The target is a fimbrial protein from Enterobacteriaceae.

Target sequence: MRITVFLLTFLSFLSDLWAVDIPINITGTIIIPPCQINNSNPVDVDFGNIRVSELDTKEHIKVVSFPVYCPYHQGEAYVKMTGQSMTGKDNVLATNIDGLGIELYQGGEGTGNHLILGSGSSGYGYEVINALSEKNVERTTFTFTAKIYKAEGVTINSGEFSASALINIVYL

Starting nanobody (VHH), numbered sequentially along its chain: DVQLVESGGGLVQPGGSLRLSCAASESISSFNLMAWYRQGPGEQRELVAVINDKRTLDYADSVKGRFTISRDNAKNMVYLLMSNLRPEDTAVYYCNRDPTSPWGQGTQVTVSS

Structure prediction before any mutation:
């Protein structure tokens, strides 16, 4: 009888040793950082003065290049250029002058690959075809071609023209 | 189609200097950007330095303070002045303006003790 009571009391002391587990909650978010465009500076394109008489008779083209820094650079490159497009034209950025737009192509002159405006089905824009000097590297250049577009049958008013767009580049 | 020819590479000891030159077949005054790239053994080409028609835009972190890009539109030339060279700078160096231009043969820079 005395031995049995001592054993039960000893087991009660052992149960007090089991109650020291403290949860540690470890959380975070894994993100795919987008490329840094032109060191976070605006990209400016200036066509200067264009004679109204030359809108139909000459091409007005600017090849635009800027550095990109892509800390994550694995997978497929996407470019999202967002701006007001001209109706029925997926690669023509509208200006403030009716009938005057900026036709956009990936890469340098004569490449023919459209720089399509908008988010695309992915929400990240469209696949980079030839606009990066090198793919899947941390540092490279992005190049696009901007060409003055005049809608057919529209009289273009003289004056300053402008257009704007936002650009983002990411690897997925 | 613009042709770009790199020159000025060679063998140099650590801490040495080289000046690379890029000769263009067409006027570069209308180009908004000229750049130097390098490709080490078994590596992809990486951007080293970028200059536009007005100022230097960027350097790779590994070369900041040691390399200087410049352009001379009158001579139709782009330069890369490399100083305090390290073994890690060993690569073939290329100049470029846009991705539709063919890459040249480049110029080999070798830094070894």
């Amino acid at each position: 009888m005395r031995i049995t009571v001592f054993l039960l009391t000893f087991l009660s002391f052992l149960s007090d040793l089991w109650a020291v587990d403290i949860p540690i909650n470890i959380t975070g978010t894994i993100i795919i950082p987008p490329c840094q465009i032109n060191n976070s500076n605006p990209v400016d394109v200036d066509f200067g003065n264009i004679r109204v008489s030359e809108l139909d008779t000459k091409e007005h083209i600017k090849v635009v290049s800027f550095p990109v820094y892509c800390p994550y650079h694995q997978g497929e490159a996407y470019v999202k250029m967002t701006g007001q497009s001209m109706t029925g034209k997926d690669n023509v950025l509208a200006t403030n002058i009716d009938g005057l737009g900026i036709e956009l192509y990936q890469g340098g002159e004569g490449t023919g690959n459209h720089l399509i405006l908008g988010s695309g089905s992915s929400g990240y824009g469209y696949e980079v075809i030839n606009a990066l000097s090198e793919k899947n590297v941390e540092r490279t250049t992005f190049t696009f071609t901007a060409k003055i577009y005049k809608a057919e049958g529209v009289t273009i008013n003289s004056g300053e023209f402008s257009a704007s767009a936002l650009i983002n580049i990411v690897y997925l | 189609d613009v042709q770009l020819v790199e020159s000025g590479g060679g063998l140099v000891q650590p801490g040495g200097s080289l000046r690379l030159s890029c000769a263009a077949s067409e006027s570069i005054s209308s180009f908004n950007l000229m750049a130097w790239y390098r490709q080490g053994p078994g590596e992809q080409r990486e951007l080293v330095a970028v200059i536009n028609d007005k100022r230097t835009l960027d350097y790779a972190d590994s070369v900041k303070g040691r390399f200087t890009i410049s352009r001379d539109n009158a001579k139709n030339m782009v330069y890369l002045l490399m100083s305090n060279l390290r073994p890690e700078d060993t690569a073939v160096y290329y100049c470029n303006r846009d991705p539709t231009s063919p890459w040249g043969q480049g110029t080999q820079v070798t830094v070894s003790s």

All structures and outcomes here are computed predictions, untested by experiment.

## Step 1: L33Y

Problem: The starting binder has no reliably modelled pose, so the contacts of its CDR1 residue L33 are unknown. What does L33Y do?

Solution: It underperforms in silico, and the starting design remains the current lead. The pose stays uncertain, leaving no contacts to explain why.

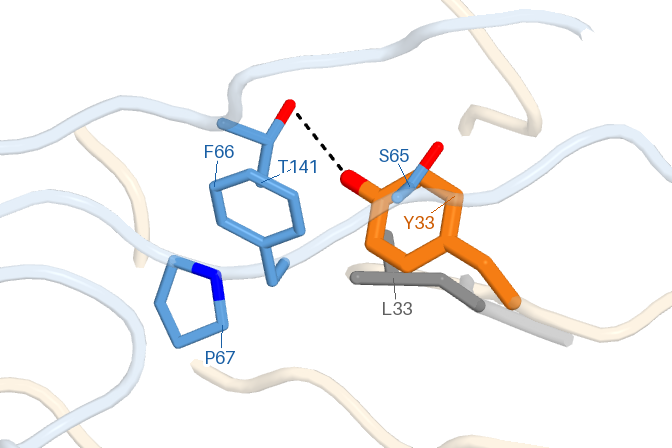
L33Y with target S65, F66, P67 and T141, showing the old side chain in gray, the new in orange and target residues in blue. Each close-up shows one of several predicted models, with close polar atoms joined by dashes; only those that persist from model to model count as bonds in the text.

## Step 2: L33I and P99K

Problem: Binder P99, in CDR3, likewise has no established contacts. How does P99K fare together with L33I?

Solution: The pair is predicted to be harmful and is dropped. The binder still finds no dependable placement, and neither substitution can be blamed individually.

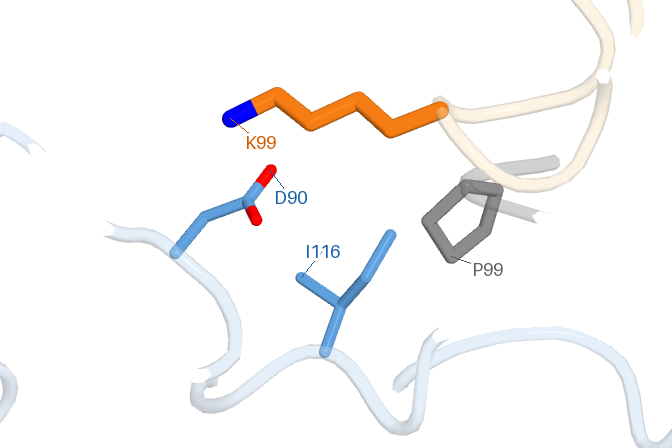
P99K with target D90 and I116, the old binder overlaid on the new pose.

## Step 3: L33T

Problem: What if binder L33, still without known partners, becomes smaller and polar through L33T?

Solution: This outperforms the start in silico and becomes the current lead. T33 rests against target S65 and hydrogen-bonds to its backbone. A hydroxyl on a short side chain probably suits this strand.

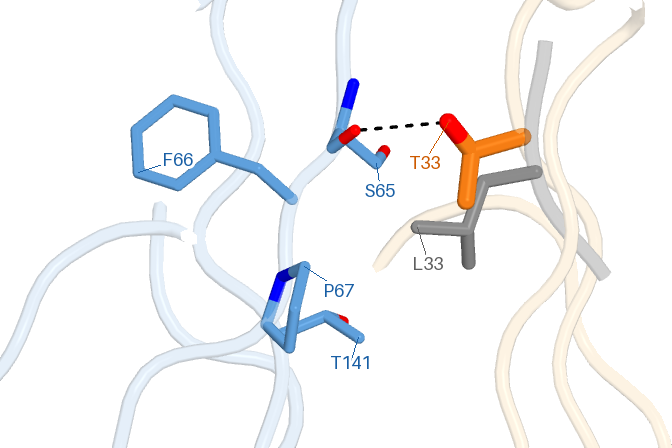
L33T with target S65, F66, P67 and T141.

## Step 4: L57K

Problem: Binder L57, in CDR2, lies against target P67 while its backbone hydrogen-bonds to target N39. What follows from L57K?

Solution: It is predicted to be very harmful, so leucine stays. The pose becomes uncertain, perhaps because charged lysine is a poor partner for the nonpolar proline ring.

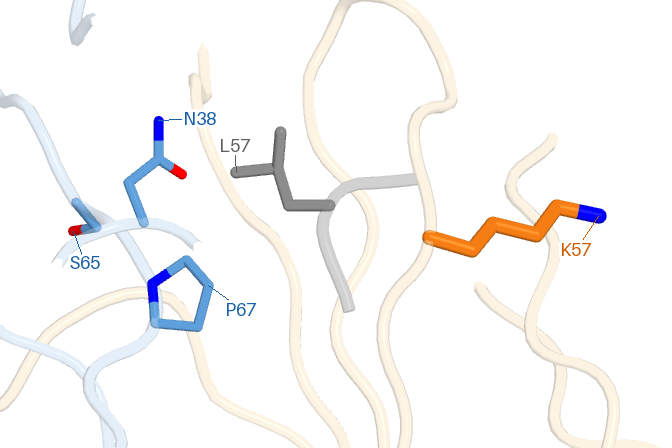
L57K with target N38, S65 and P67.

## Step 5: N32I

Problem: Binder N32, in CDR1, only grazes target D44, V63 and V64. How does the hydrophobic substitution N32I compare?

Solution: It underperforms in silico and is set aside. I32 does settle against target K62 and V63, so the contacts do not explain the loss.

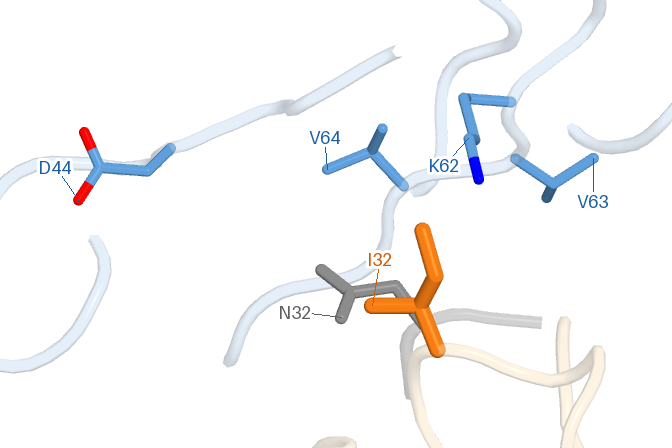
N32I with target D44, K62, V63 and V64.

## Step 6: T100H

Problem: Binder T100, in CDR3, nestles against target loop residues G107, G108 and T111. What is the effect of T100H?

Solution: The substitution is predicted to be harmful and is not kept. The binder can no longer be placed reliably. Histidine's ring may be too bulky this close to the target backbone.

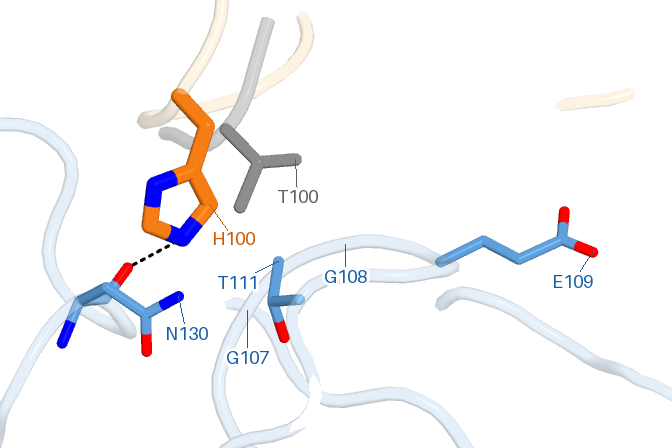
T100H with target G107, G108, E109, T111 and N130.

## Step 7: P99A

Problem: Binder P99 now contacts target N130, A131, L132, S133 and T143. What happens when P99A removes its ring?

Solution: The variant outperforms by a wide margin in silico and becomes the current lead. A99 still touches target A131, L132 and S133, and its backbone hydrogen-bonds to T143. Unlike proline, alanine has a backbone NH to donate, which may explain the gain.

Nearby, binder T100 gains a hydrogen bond to the target G108 backbone, and binder D98 meets target V63. Binder E46 also approaches target E138, a potentially repulsive pairing.

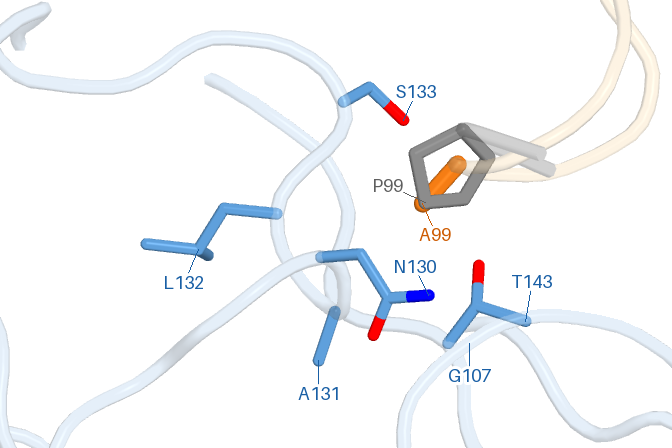
P99A with target G107, N130, A131, L132, S133 and T143.

## Step 8: T33Y

Problem: Binder T33 touches target S65 and hydrogen-bonds to its backbone. What comes of T33Y, which puts the hydroxyl on an aromatic ring?

Solution: It is predicted to be strongly harmful, and threonine stays. Y33 keeps both interactions and adds contact with target V64, while binder E46 parts from target E138. These contacts offer no clear reason for the drop.

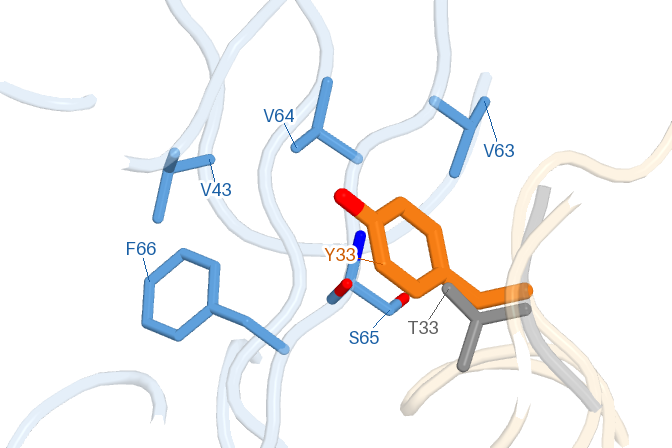
T33Y with target V43, V63, V64, S65 and F66.

## Step 9: D58S

Problem: Binder D58, in CDR2, has a salt bridge to target R139, a hydrogen bond to N39 and contact with P67. How does D58S fare?

Solution: It underperforms severely in silico and is discarded. No trustworthy pose remains. Serine can hydrogen-bond, but the arginine probably needs a negatively charged partner.

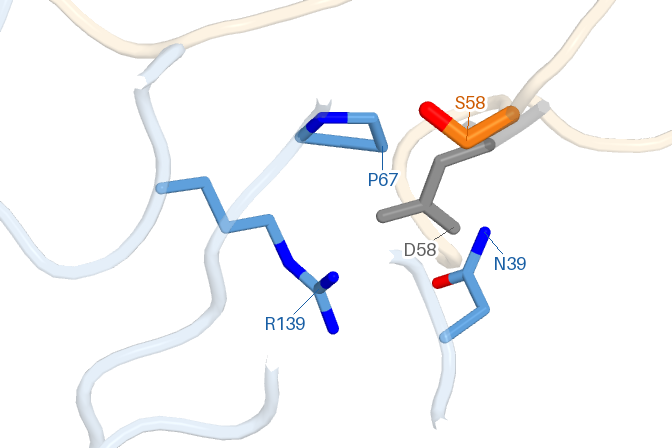
D58S with target N39, P67 and R139.

## Step 10: L57A

Problem: Binder L57 touches target P67 and bonds to target N39 through its own backbone. What does the smaller, still nonpolar L57A do?

Solution: It is predicted to be very harmful, so L57 remains. The placement is again uncertain. Alanine and lysine both retain leucine's backbone groups, which suggests that its hydrophobic bulk is what matters.

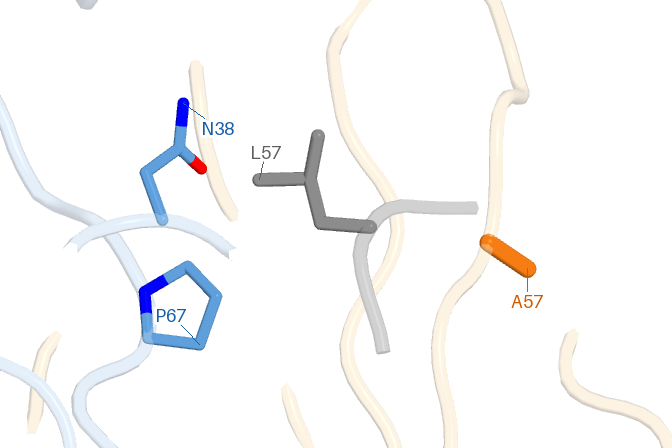
L57A with target N38 and P67, the variant overlaid on the earlier design's pose.

## Step 11: F31I and T100N

Problem: Binder F31, in CDR1, has no lasting target contact. Binder T100 touches target G107, G108, T111 and N130 and hydrogen-bonds to the G108 backbone. What do F31I and T100N do together?

Solution: The pair is predicted to be helpful, and both enter the current lead. I31 also lacks lasting contact, while N100 hydrogen-bonds to the backbones of target G108 and N130 and leans on T111. Binder D98 loses target V63, binder A99 loses target S133, and binder E46 parts from target E138. The amide may help by bridging two loops, but neither substitution is tested alone.

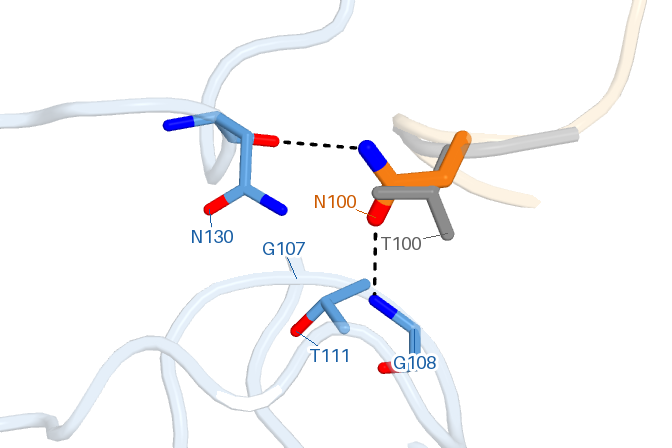
T100N with target G107, G108, T111 and N130.

## Step 12: D58I and R97K

Problem: Binder D58 engages target N39, P67 and R139, whereas binder R97, in CDR3, only brushes target S65. What results from D58I with R97K?

Solution: The variant greatly underperforms in silico, and neither substitution is kept. K97 likewise skims S65, and I58 retains only P67. The backbone hydrogen bonds from binder L47 to target R139 and from binder L57 to target N39 disappear. Losing aspartate is the likelier cause, though R97K may contribute.

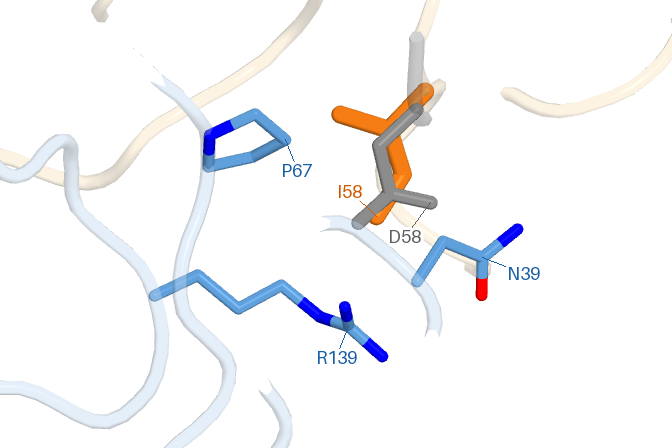
D58I with target N39, P67 and R139.

## Step 13: T33Y with I31 and N100 present

Problem: Binder T33 still touches target S65 and bonds to its backbone. How does T33Y behave in the updated current lead?

Solution: Again it is predicted to be strongly harmful and is rejected. Y33 touches S65 without the hydrogen bond. Since tyrosine also fares badly with that bond in step 8, its size may be the difficulty.

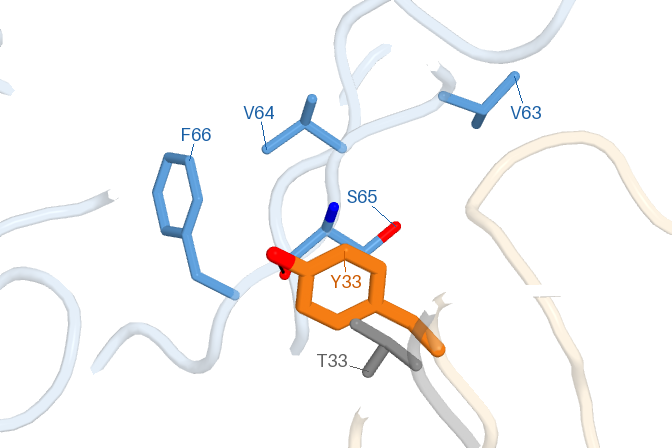
T33Y with target V63, V64, S65 and F66.

## Step 14: D58T

Problem: Binder D58 keeps its links to target N39, P67 and R139. What about D58T, similar in size but neutral?

Solution: It underperforms heavily in silico, leaving the current lead unchanged. The binder has no convincing pose. As with serine, a hydroxyl seems unable to replace the carboxylate.

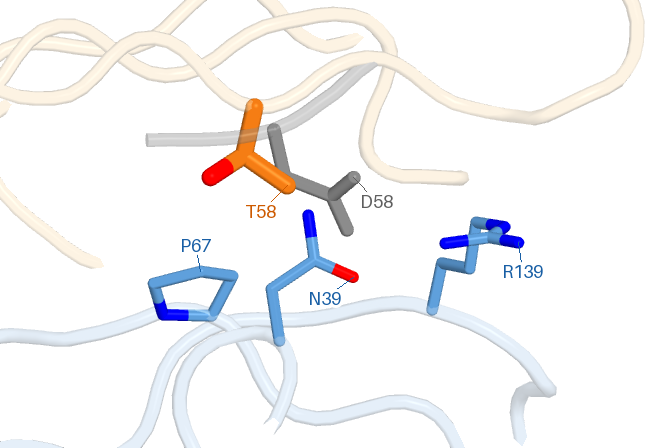
D58T with target N39, P67 and R139, the variant overlaid on the earlier design's pose.

## Step 15: D58Y

Problem: Binder D58 pairs with target R139, bonds to N39 and touches P67. Aromatic rings can stack on arginine and proline, so what does D58Y do?

Solution: It is predicted to be very harmful, and aspartate stays. Y58 lies against P67 and R139 but lacks the salt bridge and the N39 bond. Binder N100 gains packing with target N130, yet binder Y37 loses hydrogen bonds to target T140 and the T141 backbone, and binder Q44 leaves target V137. Packing apparently cannot make up for the missing charge.

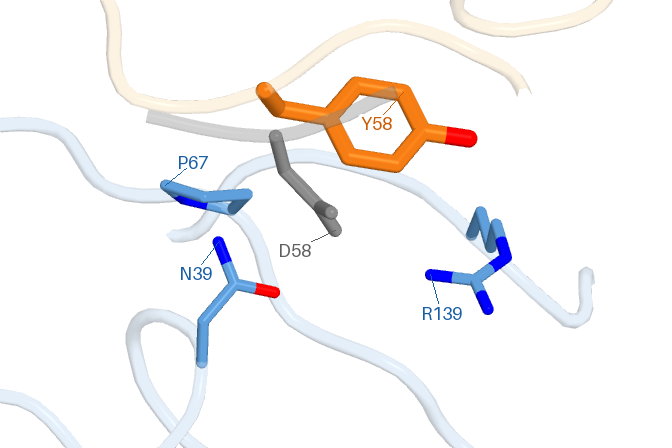
D58Y with target N39, P67 and R139.

## What the predictions favor

The best design carries F31I, L33T, P99A and T100N. It far outperforms the start in silico and has a confidently modelled interface.

Final sequence: DVQLVESGGGLVQPGGSLRLSCAASESISSINTMAWYRQGPGEQRELVAVINDKRTLDYADSVKGRFTISRDNAKNMVYLLMSNLRPEDTAVYYCNRDANSPWGQGTQVTVSS

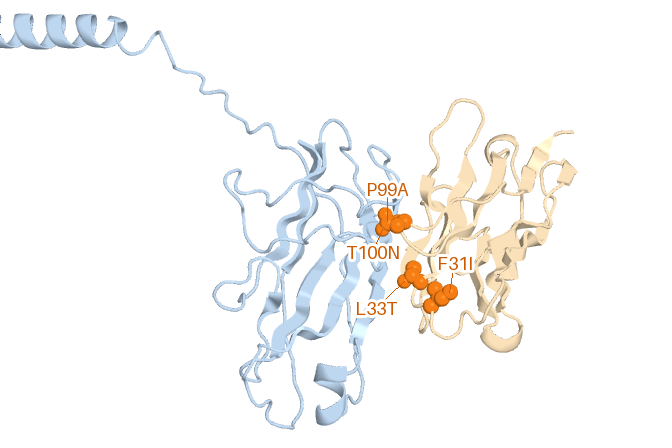
The final complex, with the target pale blue, the binder pale orange and side chains that differ from the start as orange spheres.

In the binder's CDR2, the predictions favor aspartate at 58, facing target R139 and N39, with hydrophobic L57 and V50 against target P67. In CDR1, they favor a small, polar threonine at 33 beside the target S65 backbone. In CDR3, they favor alanine at 99, whose backbone bonds to target T143, and a compact hydrogen-bonding residue at 100, although asparagine's advantage is seen only alongside I31.

The binder framework, never varied here, also carries much of the modelled interface. Its R45 and D61 form salt bridges with target E134 and R139, respectively. Binder Y37 hydrogen-bonds to target S133, T140 and T141, and binder L47 pairs backbone to backbone with target R139. Binder Q44 meets target K135 and V137, and binder W103 rests on target E134.

The predictions argue against removing the binder's negative charge at 58, shrinking or charging 57, and placing isoleucine at 32 or bulky rings at 33 and 100. Overall, they favor compact residues that hydrogen-bond to the target's backbone, nonpolar cover for its P67 and an acidic partner for its R139.